# A minibinder for Clostridial RNA polymerase subunit omega

The binder covers a mostly helical surface of the omega subunit of DNA-directed RNA polymerase from Clostridia, where nonpolar side chains lie beside arginines and charged loops.

Target sequence: MLNPPINELIDIAGSRYALVILTSRRARQIIDGAELKIEYTQSKKPMSIATQELYEHKLEIIDFDKEE

Starting binder sequence: GKSAAEEEKYKAQLEKIYNDAVAKKGDLENAAAKILFLAFKIVDKLPKLSKKLIKTVVKILKKLAKKLTDPKYKKIRKYVLEVIDVWKDIIKND

All structures and binding effects described here come from computation rather than experiment. Each variant is compared with the parent sequence, meaning the best design so far, and all substitutions are in the binder.

## F to I at position 40, V to L at 43, W to Y at 87, D to A at 89

How is this variant expected to bind relative to the parent sequence?

Result: Likely impaired. In the parent sequence, F40 rests against target I6, L19, V20, T23 and M47, and V43 also meets that methionine. Binder W87 hydrogen-bonds to target S24, while D89 pairs with target R28. The variant has no reliable placement, and no single substitution can be blamed.

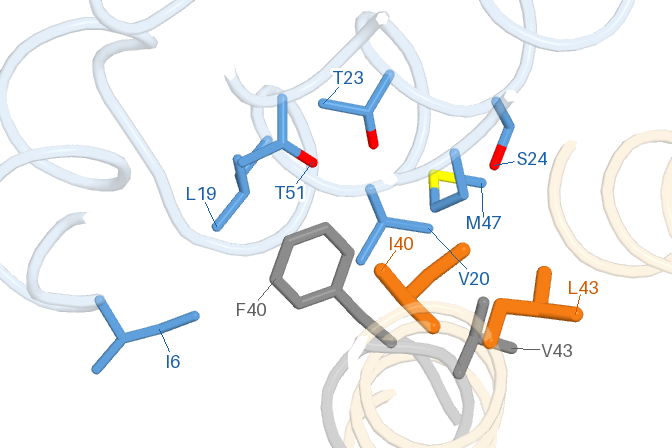
F to I at position 40 and V to L at 43, with old side chains gray, new ones orange and target residues, including V20 and M47, blue. Dashes in these pictures mark polar contacts in a single prediction; the text goes by what most predictions agree on, which may be fewer bonds.

## V to I at position 80

Is this substitution affinity-enhancing, affinity-reducing or affinity-neutral?

Result: Predicted to be about neutral, so it is not kept. Neither side chain at this helix 4 position consistently reaches the target. Elsewhere, target Y17 trades packing with binder Y79 for contacts with binder E29 and A33.

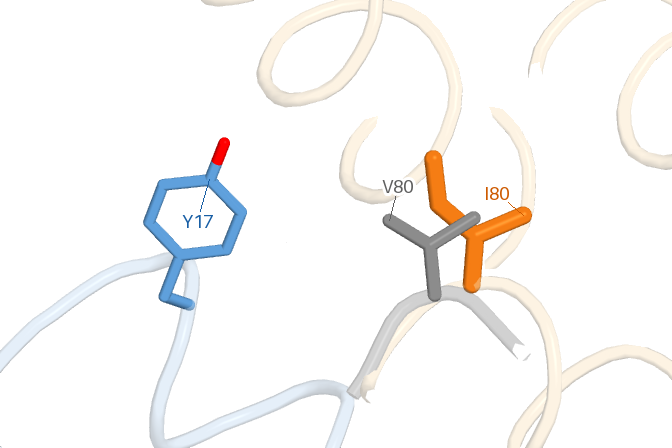
V to I at position 80, with target Y17.

## F to L at position 40, E to D at 82

Does this pair favour binding or disfavour it?

Result: It is predicted to disfavour binding strongly. Leucine removes the ring that covers the target's nonpolar patch, and aspartate shortens the side chain that forms a salt bridge with target R25. Either could matter, but the bound arrangement is uncertain.

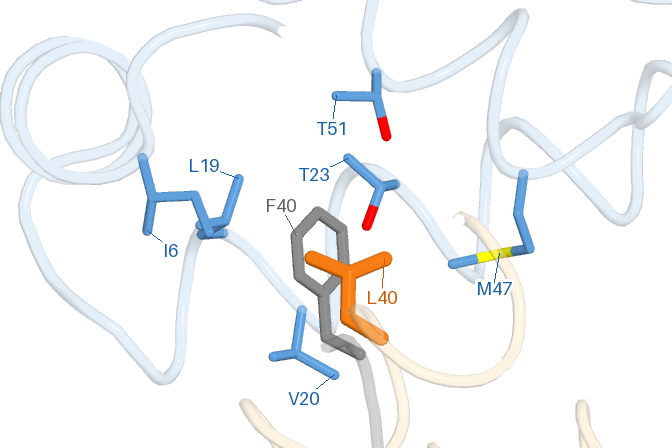
F to L at position 40, with target L19, V20 and M47.

## K to R at position 78

Is binding preserved, improved or reduced?

Result: Predicted binding is roughly preserved, and the parent sequence stays. Lysine grazes target E68, whereas arginine hydrogen-bonds to its backbone. The backbone of binder P47 also gains a bond to target K45, yet these additions bring no clear benefit.

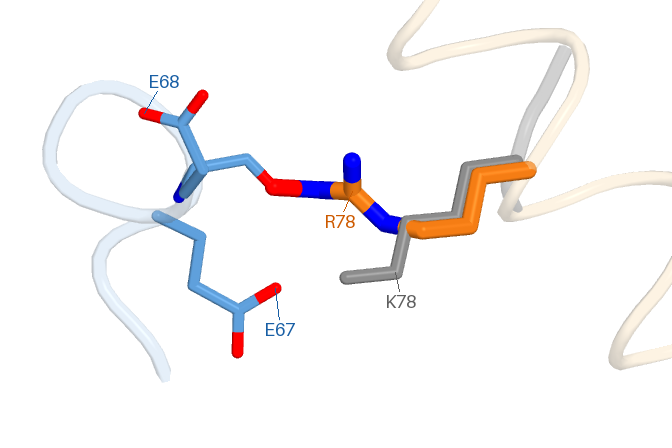
K to R at position 78, with target E67 and E68.

## L to R at position 36, K to R at 78

Does this pair loosen the binder's hold?

Result: Yes, the predicted hold is far weaker, with no dependable bound structure. Binder L36, in helix 2, normally lies against target Y17 and V20. Since the position 78 substitution is neutral alone, the likely cause is a long, charged arginine entering this nonpolar contact.

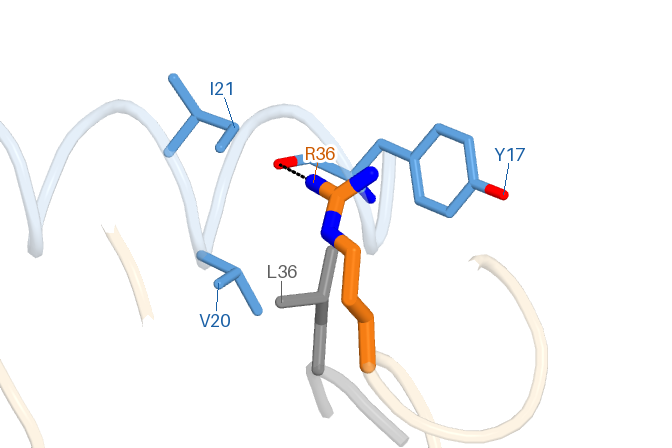
L to R at position 36, with target Y17, V20 and I21.

## F to N at position 40

What binding outcome is expected relative to the parent sequence?

Result: Likely impaired, with no settled position on the target. Small, polar asparagine probably cannot replace phenylalanine's broad contact with the patch around target L19, V20 and M47.

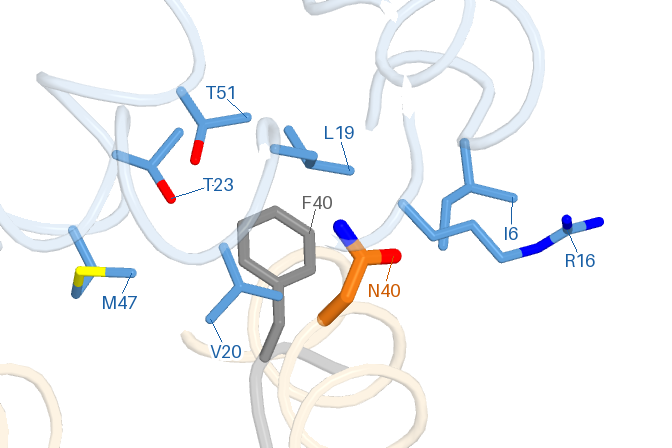
F to N at position 40, with target L19, V20 and M47.

## L to V at position 49, Y to H at 79

Does this pair enhance affinity, reduce it or leave it unchanged?

Result: It enhances predicted affinity, and both substitutions enter the parent sequence. Like tyrosine, H79 in helix 4 packs against target Y17, I21 and F64 and hydrogen-bonds to E67. It loses packing with that glutamate but adds a hydrogen bond to target Y17. Binder loop position 49 has no lasting contact before or after, so histidine is the more plausible contributor, though it is not tested alone.

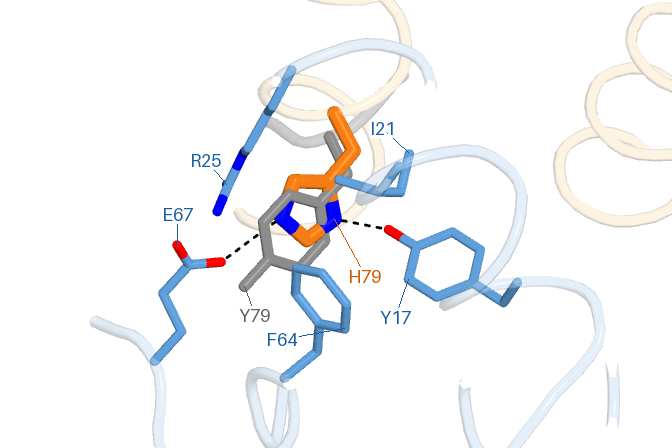
Y to H at position 79, with target Y17, I21, F64 and E67.

## F to Y at position 37, F to E at 40, K to Q at 78, E to V at 82

Is binding favoured or disfavoured by these substitutions?

Result: Strongly disfavoured in the prediction, which gives no trustworthy placement. Binder F37 normally meets target I6, I10 and R16, and tyrosine adds a hydroxyl there. Position 78 has little contact to lose. Charging position 40 and removing the salt bridge to target R25 both look costly, but their effects cannot be separated.

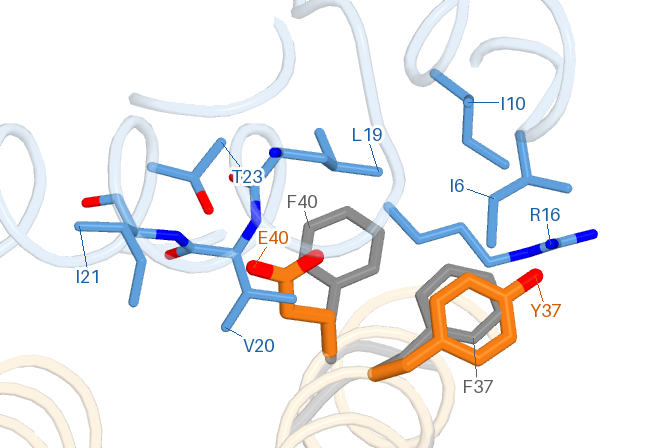
F to E at position 40 and F to Y at 37, overlaid on the parent sequence's pose, with target I6, I10, R16 and V20.

## L to F at position 36, F to W at 40, L to I at 46, E to D at 82

Do these substitutions preserve, improve or reduce binding?

Result: Predicted binding is greatly reduced, and the fit is unresolved. Larger side chains at 36 and 40 may crowd target V20, which both parent residues touch, and aspartate may fall short of target R25. Binder L46 only brushes target K45 to begin with.

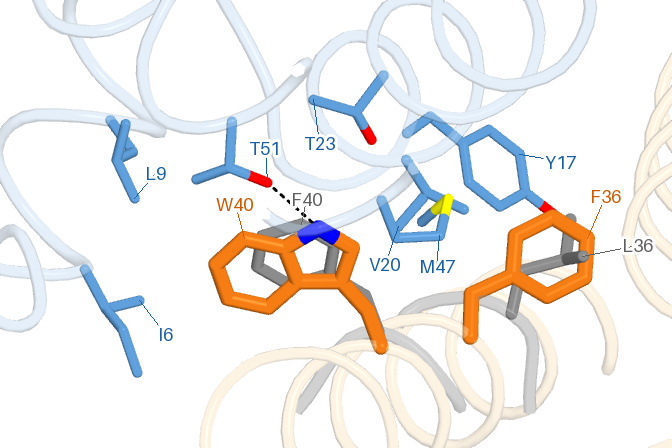
F to W at position 40 and L to F at 36, with target Y17, V20 and M47.

## H to T at position 79

Does this substitution weaken the hold on the target?

Result: Yes, the modelled hold weakens sharply, leaving no convincing complex. Short, branched threonine probably cannot span target Y17 and E67 with hydrogen bonds or cover target I21 and F64 as the ring does.

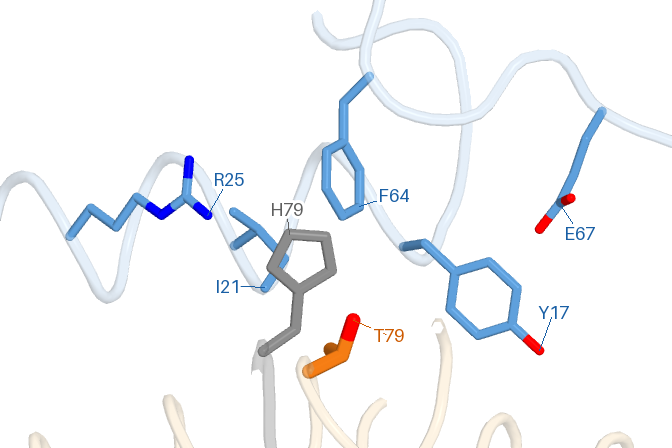
H to T at position 79, with target Y17, I21, F64 and E67.

## F to M at position 37, L to E at 46, H to N at 79, W to Q at 87

How does expected binding compare with that of the parent sequence?

Result: Likely impaired. Binder N79 retains only the contact with target I21, losing both hydrogen bonds. Binder M37 trades target I10 for L19, and position 87 stays marginal. New backbone hydrogen bonds, including one from binder E46 to target K45, apparently fail to offset the losses.

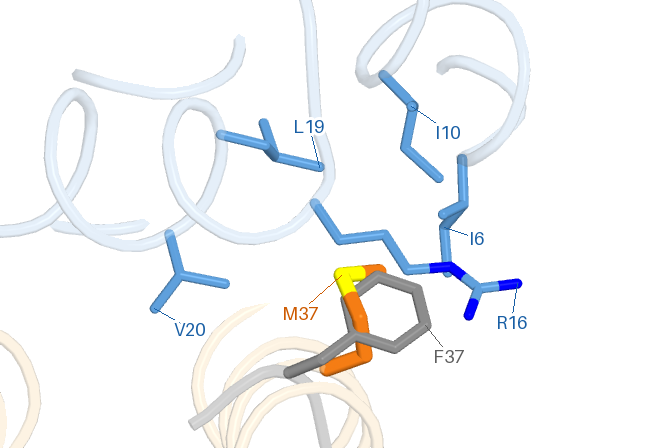
F to M at position 37, with target I6, I10, R16 and L19.

## L to Q at position 36, I to V at 76, D to K at 85, D to E at 89

Is this set affinity-enhancing, affinity-reducing or affinity-neutral?

Result: Computed to be strongly affinity-reducing, with no credible bound arrangement. Two partners of target Y17 change, 36 becoming polar and 76 smaller. Beside target R28, lysine introduces a like charge and glutamate lengthens a salt-bridge partner. Any of these could contribute.

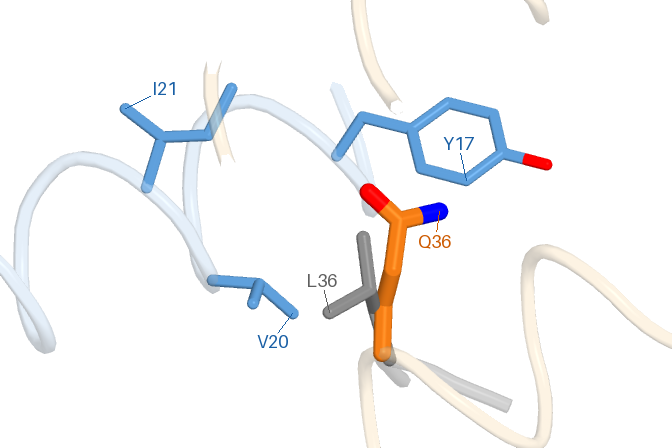
L to Q at position 36, with target Y17, V20 and I21.

## D to L at position 44

Does this substitution favour binding or disfavour it?

Result: It favours predicted binding and joins the parent sequence. Aspartate only skims target N3 and T51, while leucine settles against target M47, plausibly extending the nonpolar face of helix 2. Binder L46 also gains packing with target K45, though V86 loses it with target S24.

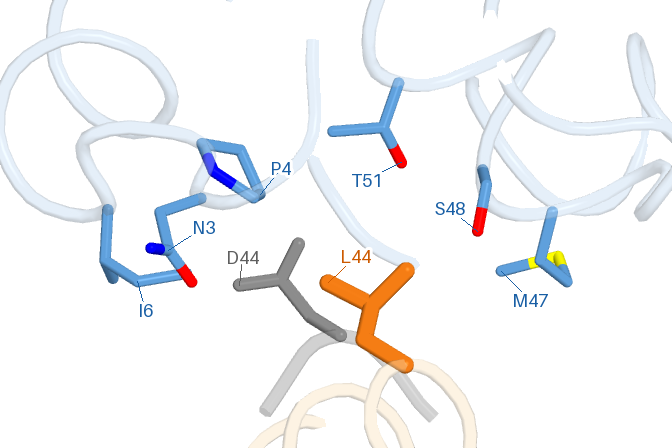
D to L at position 44, with target N3, M47 and T51.

## F to L at position 40

Is binding preserved, improved or reduced after this substitution?

Result: Reduced, according to the prediction. Leucine keeps target L19 and V20 but loses I6, T23 and M47. Being nonpolar seems insufficient here without phenylalanine's size and shape.

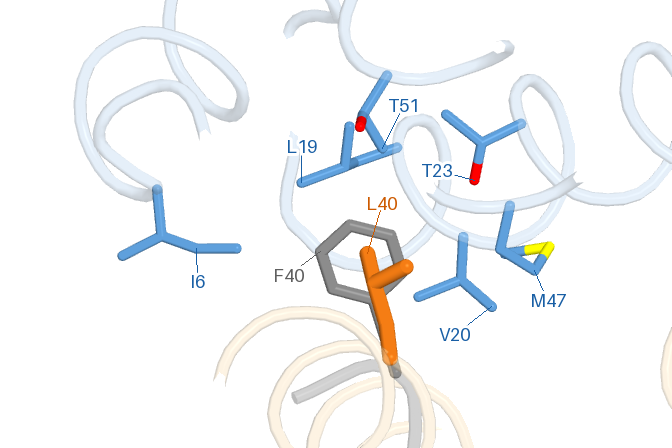
F to L at position 40, with target I6, L19, V20, T23 and M47.

## L to N at position 36, E to I at 82

Does this pair reduce how well the binder holds on?

Result: Yes, the expected hold is much weaker. Binder N36 loses target Y17 and scarcely reaches V20. Binder I82 meets target S24 but gives up the salt bridge to R25. Both losses may count.

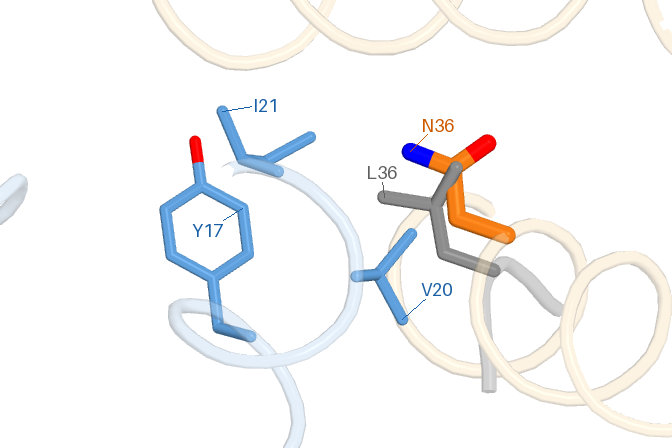
L to N at position 36, with target Y17, V20 and I21.

## V to T at position 22, A to I at 33, V to A at 43, I to M at 76

What is the expected effect on binding?

Result: Likely improved, and all four substitutions are kept. Binder A43 maintains contact with target M47 and adds a backbone hydrogen bond to K45, perhaps because a smaller side chain allows a closer approach. Position 76 still leans on target Y17, position 33 still just grazes it, and position 22 has no steady contact. Elsewhere, binder D89 gains target I31, while W87 loses its bond to target S24. These mixed shifts single out no substitution.

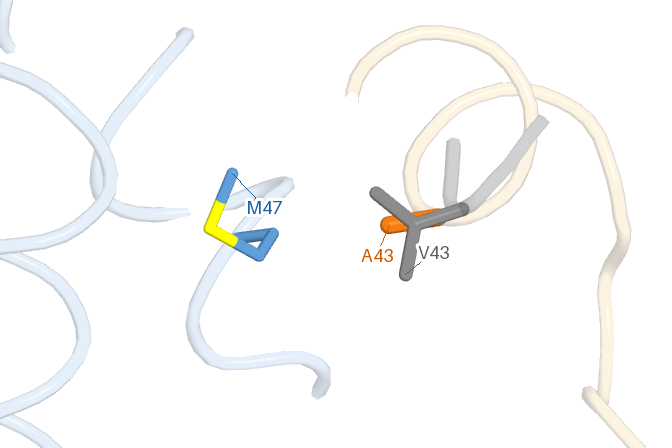
V to A at position 43, with target M47.

## The resulting design

This last variant is the best overall, with far better predicted binding than the start. It carries T22, I33, A43, L44, V49, M76 and H79.

Final binder sequence: GKSAAEEEKYKAQLEKIYNDATAKKGDLENAAIKILFLAFKIALKLPKVSKKLIKTVVKILKKLAKKLTDPKYKKMRKHVLEVIDVWKDIIKND

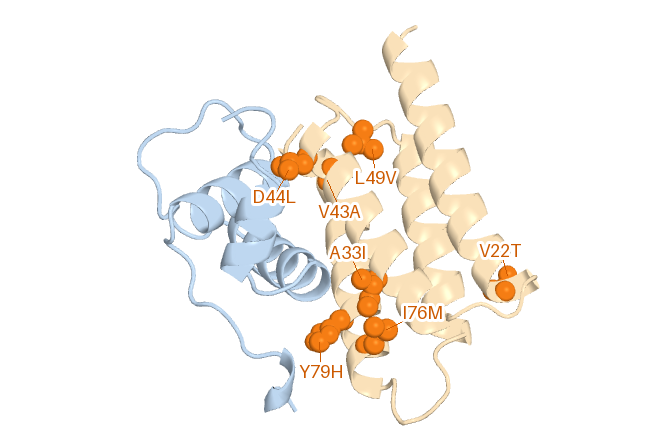
The final complex, with the target pale blue, the binder pale orange and side chains that differ from the start as orange spheres.

## What this target wants from a binder

On binder helix 2, the predictions favour a fitted nonpolar face: leucine at 36 against target Y17 and V20, and phenylalanines at 37 and 40 over the patch spanning target I6 and M47. Leucine is preferred to aspartate at 44, and alanine is accommodated at 43.

On helix 4, they favour a hydrogen-bonding ring at 79, histidine in the best design, between target Y17 and E67. That design also has a nonpolar residue at 76 and keeps acids at 82, 85 and 89 facing target R25 and R28, though none of these four positions is tested alone.

The predictions argue against replacing F40, putting polar or charged residues at 36, or losing the ring at 79. More tentatively, they discourage disturbing the acidic partners of the target's arginines.